The target is a bacterial leucine-rich repeat domain-containing protein, possibly a single domain of it.

Target sequence: MSDLARQLIAKNKQSRATFLDLGNCGLSEVPAEIADLVWLESVSFASEWLDVDGRRWDWRHTENGGAKNELLIEIGPLARLTALRSLFVSETQVSDLGALSGLTGLQALYISNSQVRDLGALSGLTGLQTLDISNTQVSDLGALSGLTGLQELYVSNTQVSDLGALSGLTGLQTLNVSNTRVRDLGALAGLTGLQTLYASITQVSDLGALSGLTGLQTLYVSNTQVSDLRGAVWG

The site is a short strand with its neighboring loops and helix, approached by an 81-residue minibinder.

Starting binder: NKFDFAAFAISIADNFELVMIKRLSENKILIKMRSDYDIDEVEDVIIDSLDDEDIEYDEVERVSADEENQLYEFYVYLKED

This is the structural model for those sequences.
């Protein structure tokens, strides 16, 4: 276990701060000692993370100077942190989300650039508002179908193709499906709260599902088949 | 009477290889697209799309034009309600 992580945990035990930055601590597993820090509302294992607070994009950086947590796999000790609202485990080797299944207060989960494939542990996290699973091996969004509080979903650079699980998520405001296998936007019909759609580098050819989405303000569709009629002329 | 962003986006996408379209503010739209038309023709088609959708506007402003790479950017300034 990293001496830096041990020192940061000990400092948190004294301060009772609700945020703990364990970024760049060279971790291969979450230290067992974190389980005592039951006041934690937010924990980051990432070197940098994105915080959206109405000013669009606000990058945060860890203050720690150790090695990245890019070999982090085991997150079991987090299961005790029932006050957690936000968790950042991007750029890790995390794949098993089982420790999170009881964290019913979780509102934001950032697990981009990880080894996650199975979202099953998330299916009961009905308070979840933001989920970033970009740059993972996820292909099945079925676990998300009951997460009606979801407002922001980032699934770019995954193997996702079927958006059916999203059709009832009427609170969804931002969806990023760029660089996926999506071709049918039909599940988005009726999601009138949707404001931003990133669908670049997909096989989408028909934007008809977006008709009637009165909240829509931003659309990215570069490198799709929406305007690919000229290819048919040449072929 | 309300500006229909999605209908406008669909209309633009029917005429161009749409890269992105974004409402920057209540009355300002950014459009980025590729086309083999020259910039005068692209602007005319944007205006036609505005007219076809019954969208009232003050101005279509050329933000950038890279005719060699067929990449164009425009602002559309909508009339205030």

The binder's first strand pairs with the target through backbone hydrogen bonds, from Val19, Ile21 and Arg23 to target Val221, Leu219 and Gln217, respectively. Its first helix sets Phe5 against target Leu216, Gln217 and Thr218, and Ile10 against target Leu207. Nothing here has been made or assayed; structures and outcomes alike are computed.

## Candidate 1

Today's mutations are Glu17Arg, Leu18Ile and Asp36Arg. Predicted call: greatly reduced binding. On the first strand, position 17 trades target Ser227 for Asn223 and Trp234, while Ile18 stays on target Val221. Loop residue Arg36 grazes target Trp234. Swapping acids for arginines may drive the accompanying shift in pose. The starting design remains the baseline.

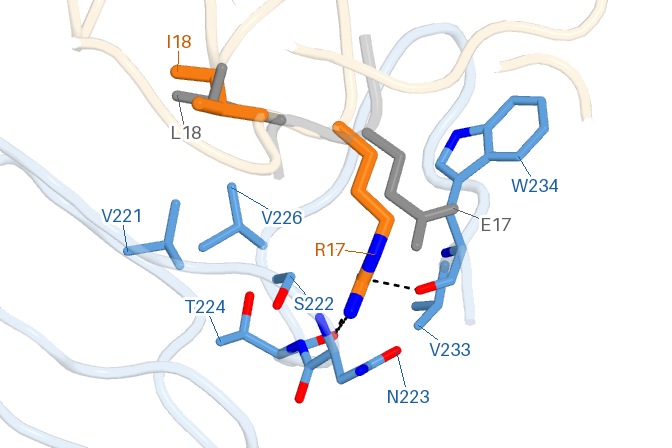
Glu17Arg and Leu18Ile (old side chains gray, new orange) with target Val221, Asn223 and Trp234 (blue). Dashes in these pictures mark polar contacts in a single prediction; the text follows the consensus of the predictions, so the two can differ.

## Candidate 2

With Ala7Lys, Asp14Glu and Glu53Gln in place, predicted engagement is better than the baseline's. Helical positions 7 and 53 make no lasting contact before or after, and Glu14 only brushes target Leu229. The binder shifts, however, letting Ile10 also reach target Leu210 and Ser211. Better burial of that nonpolar side chain may explain the gain, though no single mutation can be credited. All three carry forward.

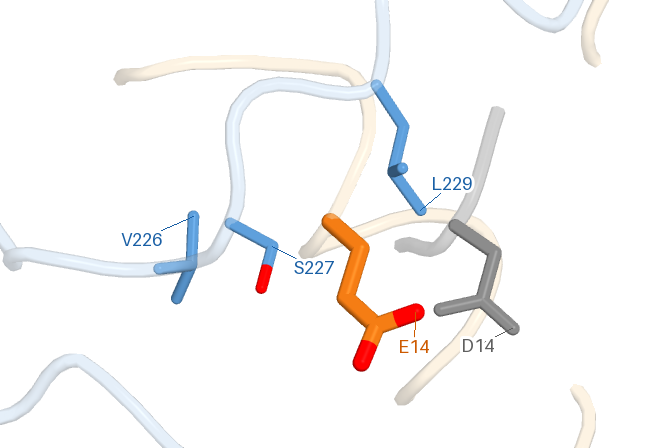
Asp14Glu with target Val226, Ser227 and Leu229.

## Candidate 3

Model output for Ile10Lys and Arg23Thr: severely impaired binding. Thr23 preserves the backbone bond and packing with target Gln217. Lys10 keeps target Leu207 but loses Leu210 and Ser211, suggesting that a charge suits this leucine patch poorly.

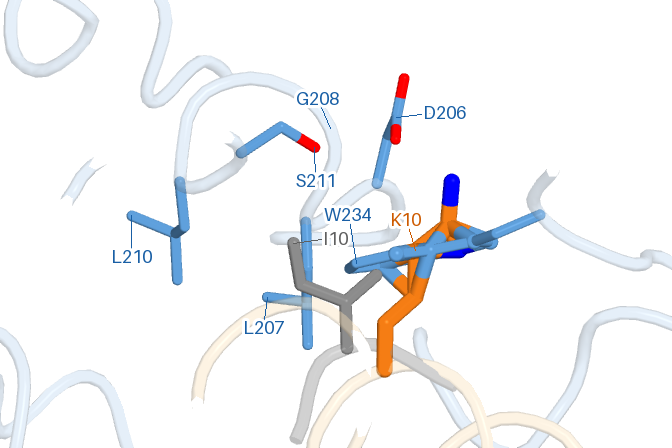
Ile10Lys with target Leu207, Leu210 and Ser211.

## Candidate 4

Ala13Glu with Asn15Glu and Glu17Asp is likely a large setback. Helix residue Ala13 sits lightly against target Leu207, Leu219, Val221 and Val226; glutamate contacts only Leu207 and may be too large and polar for that hollow. As the pose moves, position 15 loses its faint contact with target Arg230, and position 17 its backbone bond to target Asn223.

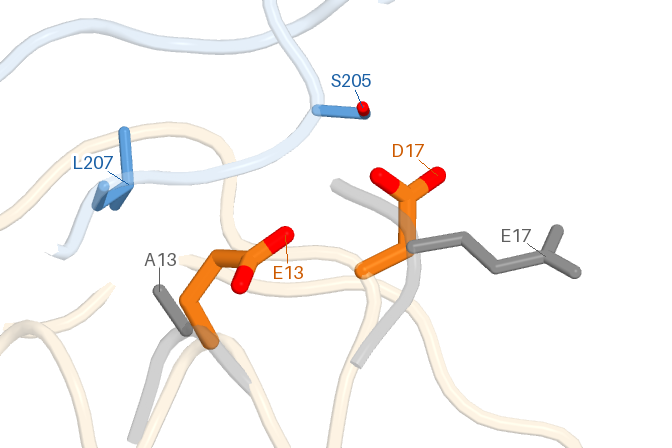
Glu17Asp and Ala13Glu with target Ser205 and Leu207, the old binder overlaid on the new pose.

## Candidate 5

In simulations, the Glu17Arg and Lys22Tyr variant is predicted to bind far less favorably than the baseline. Arg17 keeps its backbone bond and adds a salt bridge to target Asp228, while Tyr22 stays on target Thr218. Binder Ile21 stops packing against target Leu219, a loss that may outweigh the new ion pair.

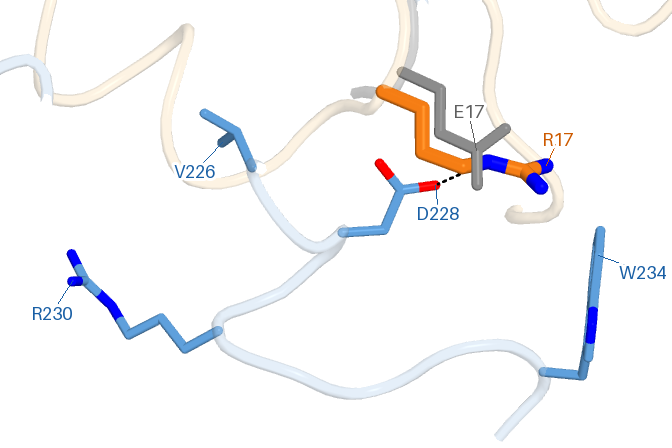
Glu17Arg with target Asp228, Arg230 and Trp234.

## Candidate 6

Next come Ile21Met and Asp36Gln. Predicted call: reduced binding. Met21 retains the backbone bond to target Leu219 but not the packing of the branched isoleucine. Gln36 gives up a salt bridge to target Arg230, and Ile10 slips off target Leu210. Any of these losses could contribute.

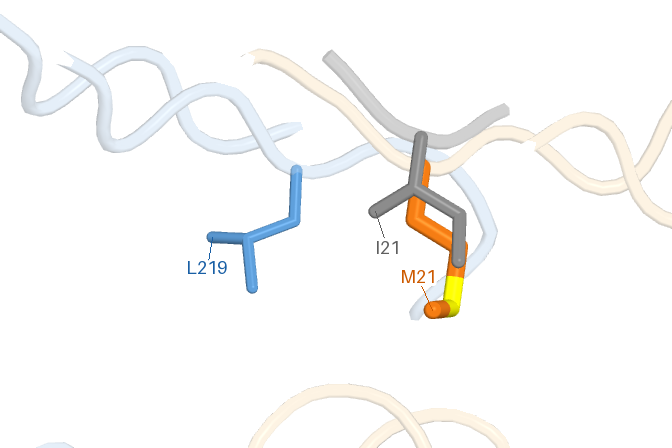
Ile21Met with target Leu219.

## Candidate 7

With Ala13Leu and Asn15His in place, predicted engagement is far worse than the baseline's. The binder cannot be placed reliably, so its new contacts are unknown. Leucine, like glutamate earlier, may overfill the space around Ala13, although both candidates also change Asn15, near target Arg230.

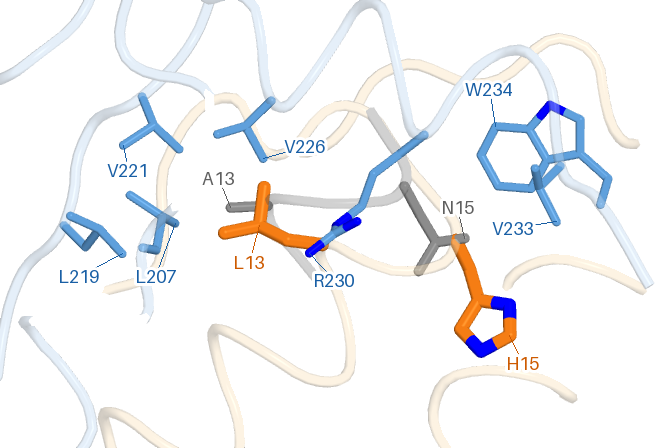
Ala13Leu and Asn15His with target Leu207, Leu219, Val221 and Arg230.

## Candidate 8

Model output for Phe5Met and Val19Asp: impaired binding. Met5 loses the ring's contact with target Thr218. Asp19 keeps the backbone bond to target Val221 and touches Ser222, but a carboxylate beside that nonpolar valine may be costly. Binder Ala6 replaces Ile10 against target Leu210.

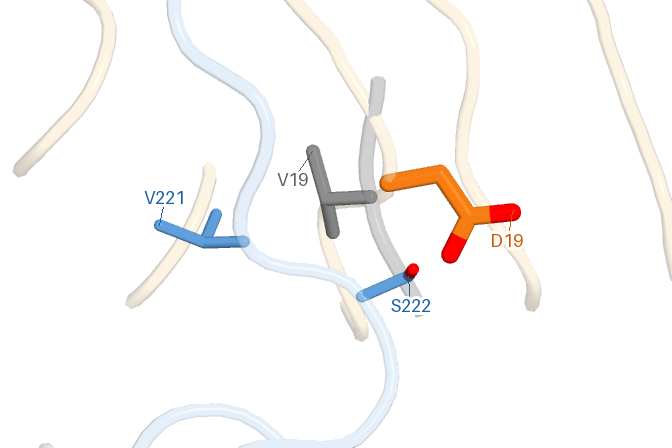
Val19Asp with target Val221 and Ser222.

## Candidate 9

Leu18Phe with Met20Gln is likely a setback. Both original strand residues lie against target Tyr220. Phe18 moves to target Ser222, while Gln20 stays and adds a hydrogen bond to Tyr220. That bond apparently fails to replace the nonpolar cover on the ring.

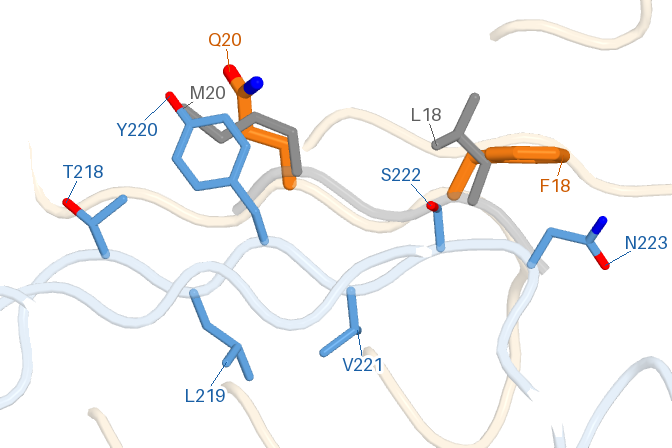
Leu18Phe and Met20Gln with target Tyr220 and Ser222.

## Candidate 10

In simulations, the Phe5Tyr, Glu14Gln and Tyr37Phe variant is predicted to bind less favorably than the baseline. Tyr5 hydrogen-bonds to the backbone of target Gln217 and Leu219 but leaves Thr218, and binder Ile21 loses its Leu219 packing. The hydroxyl may disturb a close fit. Position 14 stays peripheral, and loop position 37 still lacks stable contact.

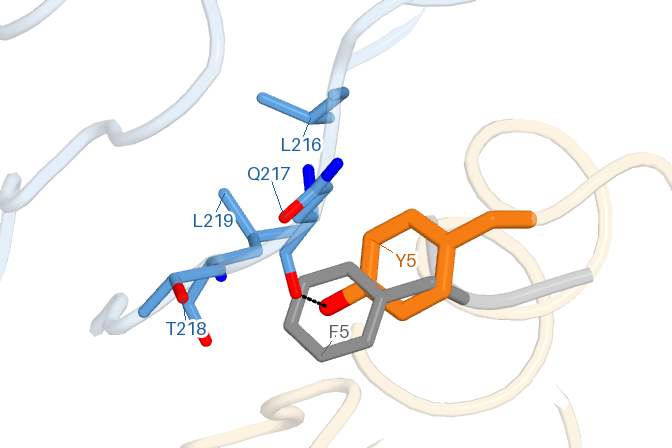
Phe5Tyr with target Leu216, Gln217, Thr218 and Leu219.

## Candidate 11

This entry covers Glu17Asp and Arg34Phe. Predicted call: enhanced binding. The shorter Asp17 rests on target Ser222 and hydrogen-bonds to the Asn223 backbone, replacing a backbone-to-backbone bond. The bond to target Val221 passes from binder Val19 to Leu18. Position 34, on the second strand, has no stable contact either way. Aspartate may fit this loop better, but its effect is not isolated, and it does not rescue candidate 4. Both mutations join the baseline.

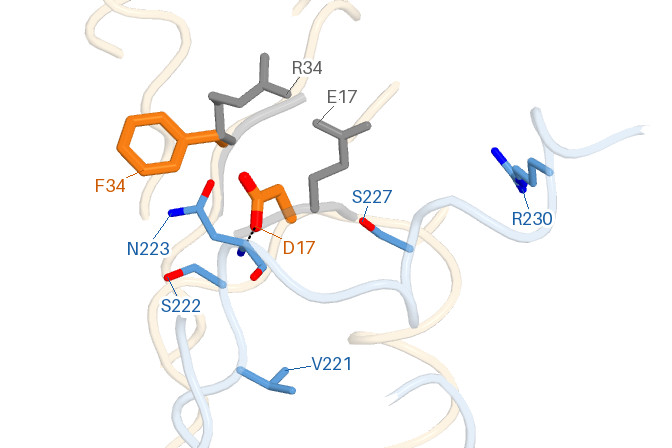
Glu17Asp and Arg34Phe with target Val221, Ser222 and Asn223.

## Candidate 12

With Ala6Val and Lys22Met in place, modelled engagement is worse than the baseline's. Val6 firms up alanine's light contacts with target Leu210, Ser211 and Leu216, but Ile10 loses Leu210, suggesting these helix neighbors compete for space. Met22 stays on target Thr218.

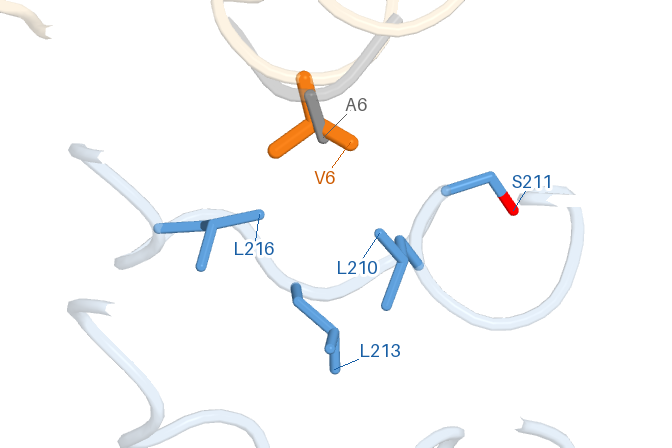
Ala6Val with target Leu210, Ser211 and Leu216.

## Candidate 13

Model output for Phe5Val, Glu14Leu and Asn15Glu: impaired binding. Val5 loses target Thr218, probably for lack of reach. Leu14 drops faint contacts with target Val226 and Ser227, and position 15 remains unengaged. In the shifted pose, Ile10 leaves target Leu210 and Asp17 releases target Ser222 and Asn223.

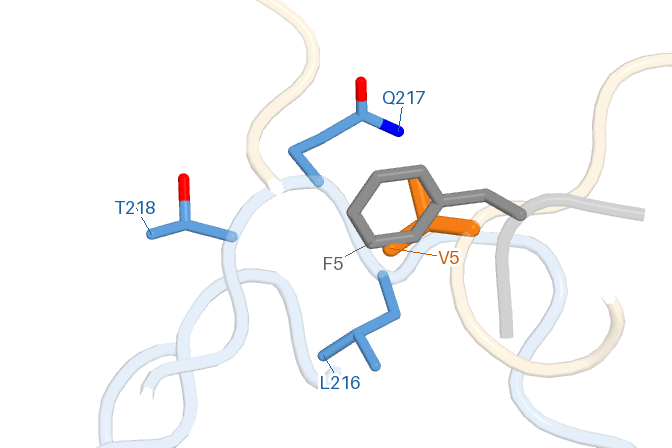
Phe5Val with target Leu216, Gln217 and Thr218.

## Candidate 14

Glu14Asp with Asn15Ala and Val19Ala is likely a major setback. Asp14 now skims target Leu207 and Asn223, while Ala15 stays clear. Ala19 takes over Leu18's backbone bond to target Val221, and Asp17 loses its loop contacts. Valine's light touch along target Leu219 to Ser222 may help position the strand.

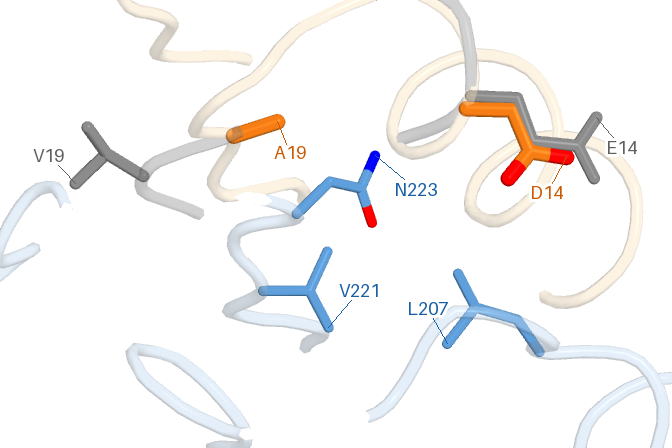
Val19Ala and Glu14Asp with target Leu207, Val221 and Asn223, the old binder overlaid on the new pose.

## Candidate 15

In simulations, the Phe5Tyr and Asn15Asp variant is computed to bind far less favorably than the baseline. Tyr5 again bonds to the target Gln217 backbone and loses Thr218; Asp15 makes no lasting contact. The pose shifts, undoing Asp17's fit against target Ser222 and Leu18's bond to target Val221, which may explain the size of the drop.

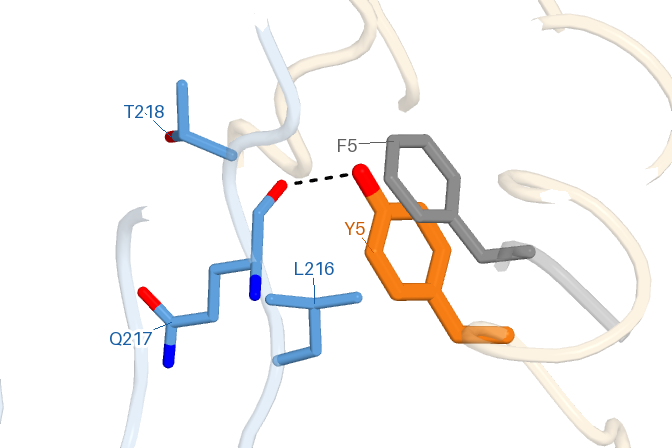
Phe5Tyr with target Leu216, Gln217 and Thr218.

## Final design

Candidate 11 is the best overall, carrying Ala7Lys, Asp14Glu, Glu17Asp, Arg34Phe and Glu53Gln. It is predicted to bind far better than the start, with a confidently modelled interface.

Final sequence: NKFDFAKFAISIAENFDLVMIKRLSENKILIKMFSDYDIDEVEDVIIDSLDDQDIEYDEVERVSADEENQLYEFYVYLKED

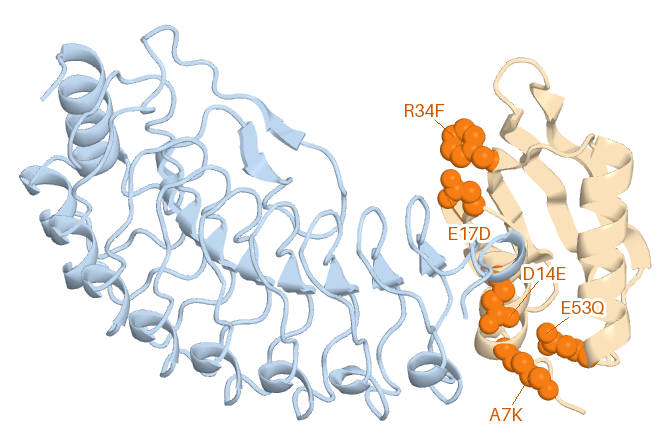
The final complex, target pale blue and binder pale orange, with mutated side chains as orange spheres.

The predictions favor a binder strand whose backbone pairs with the target: Leu18 with Val221 and Ser222, Ile21 with Leu219, and Arg23 with Gln217. Along it, they favor aspartate at 17 by target Asn223, nonpolar Leu18, Val19 and Ile21, Met20 over target Tyr220, and Lys22 against target Thr218. On the helix, they favor a plain phenyl ring at 5 reaching target Thr218, isoleucine at 10 spanning target Leu207 and Leu210, and small residues at 6 and 13.

Because the mutations come in groups, each preference is an inference. The predictions discourage charge at binder positions 10, 13 and 19, arginine at 17, extra bulk at 6 and 13, and new hydrogen bonds or salt bridges that cost existing nonpolar packing.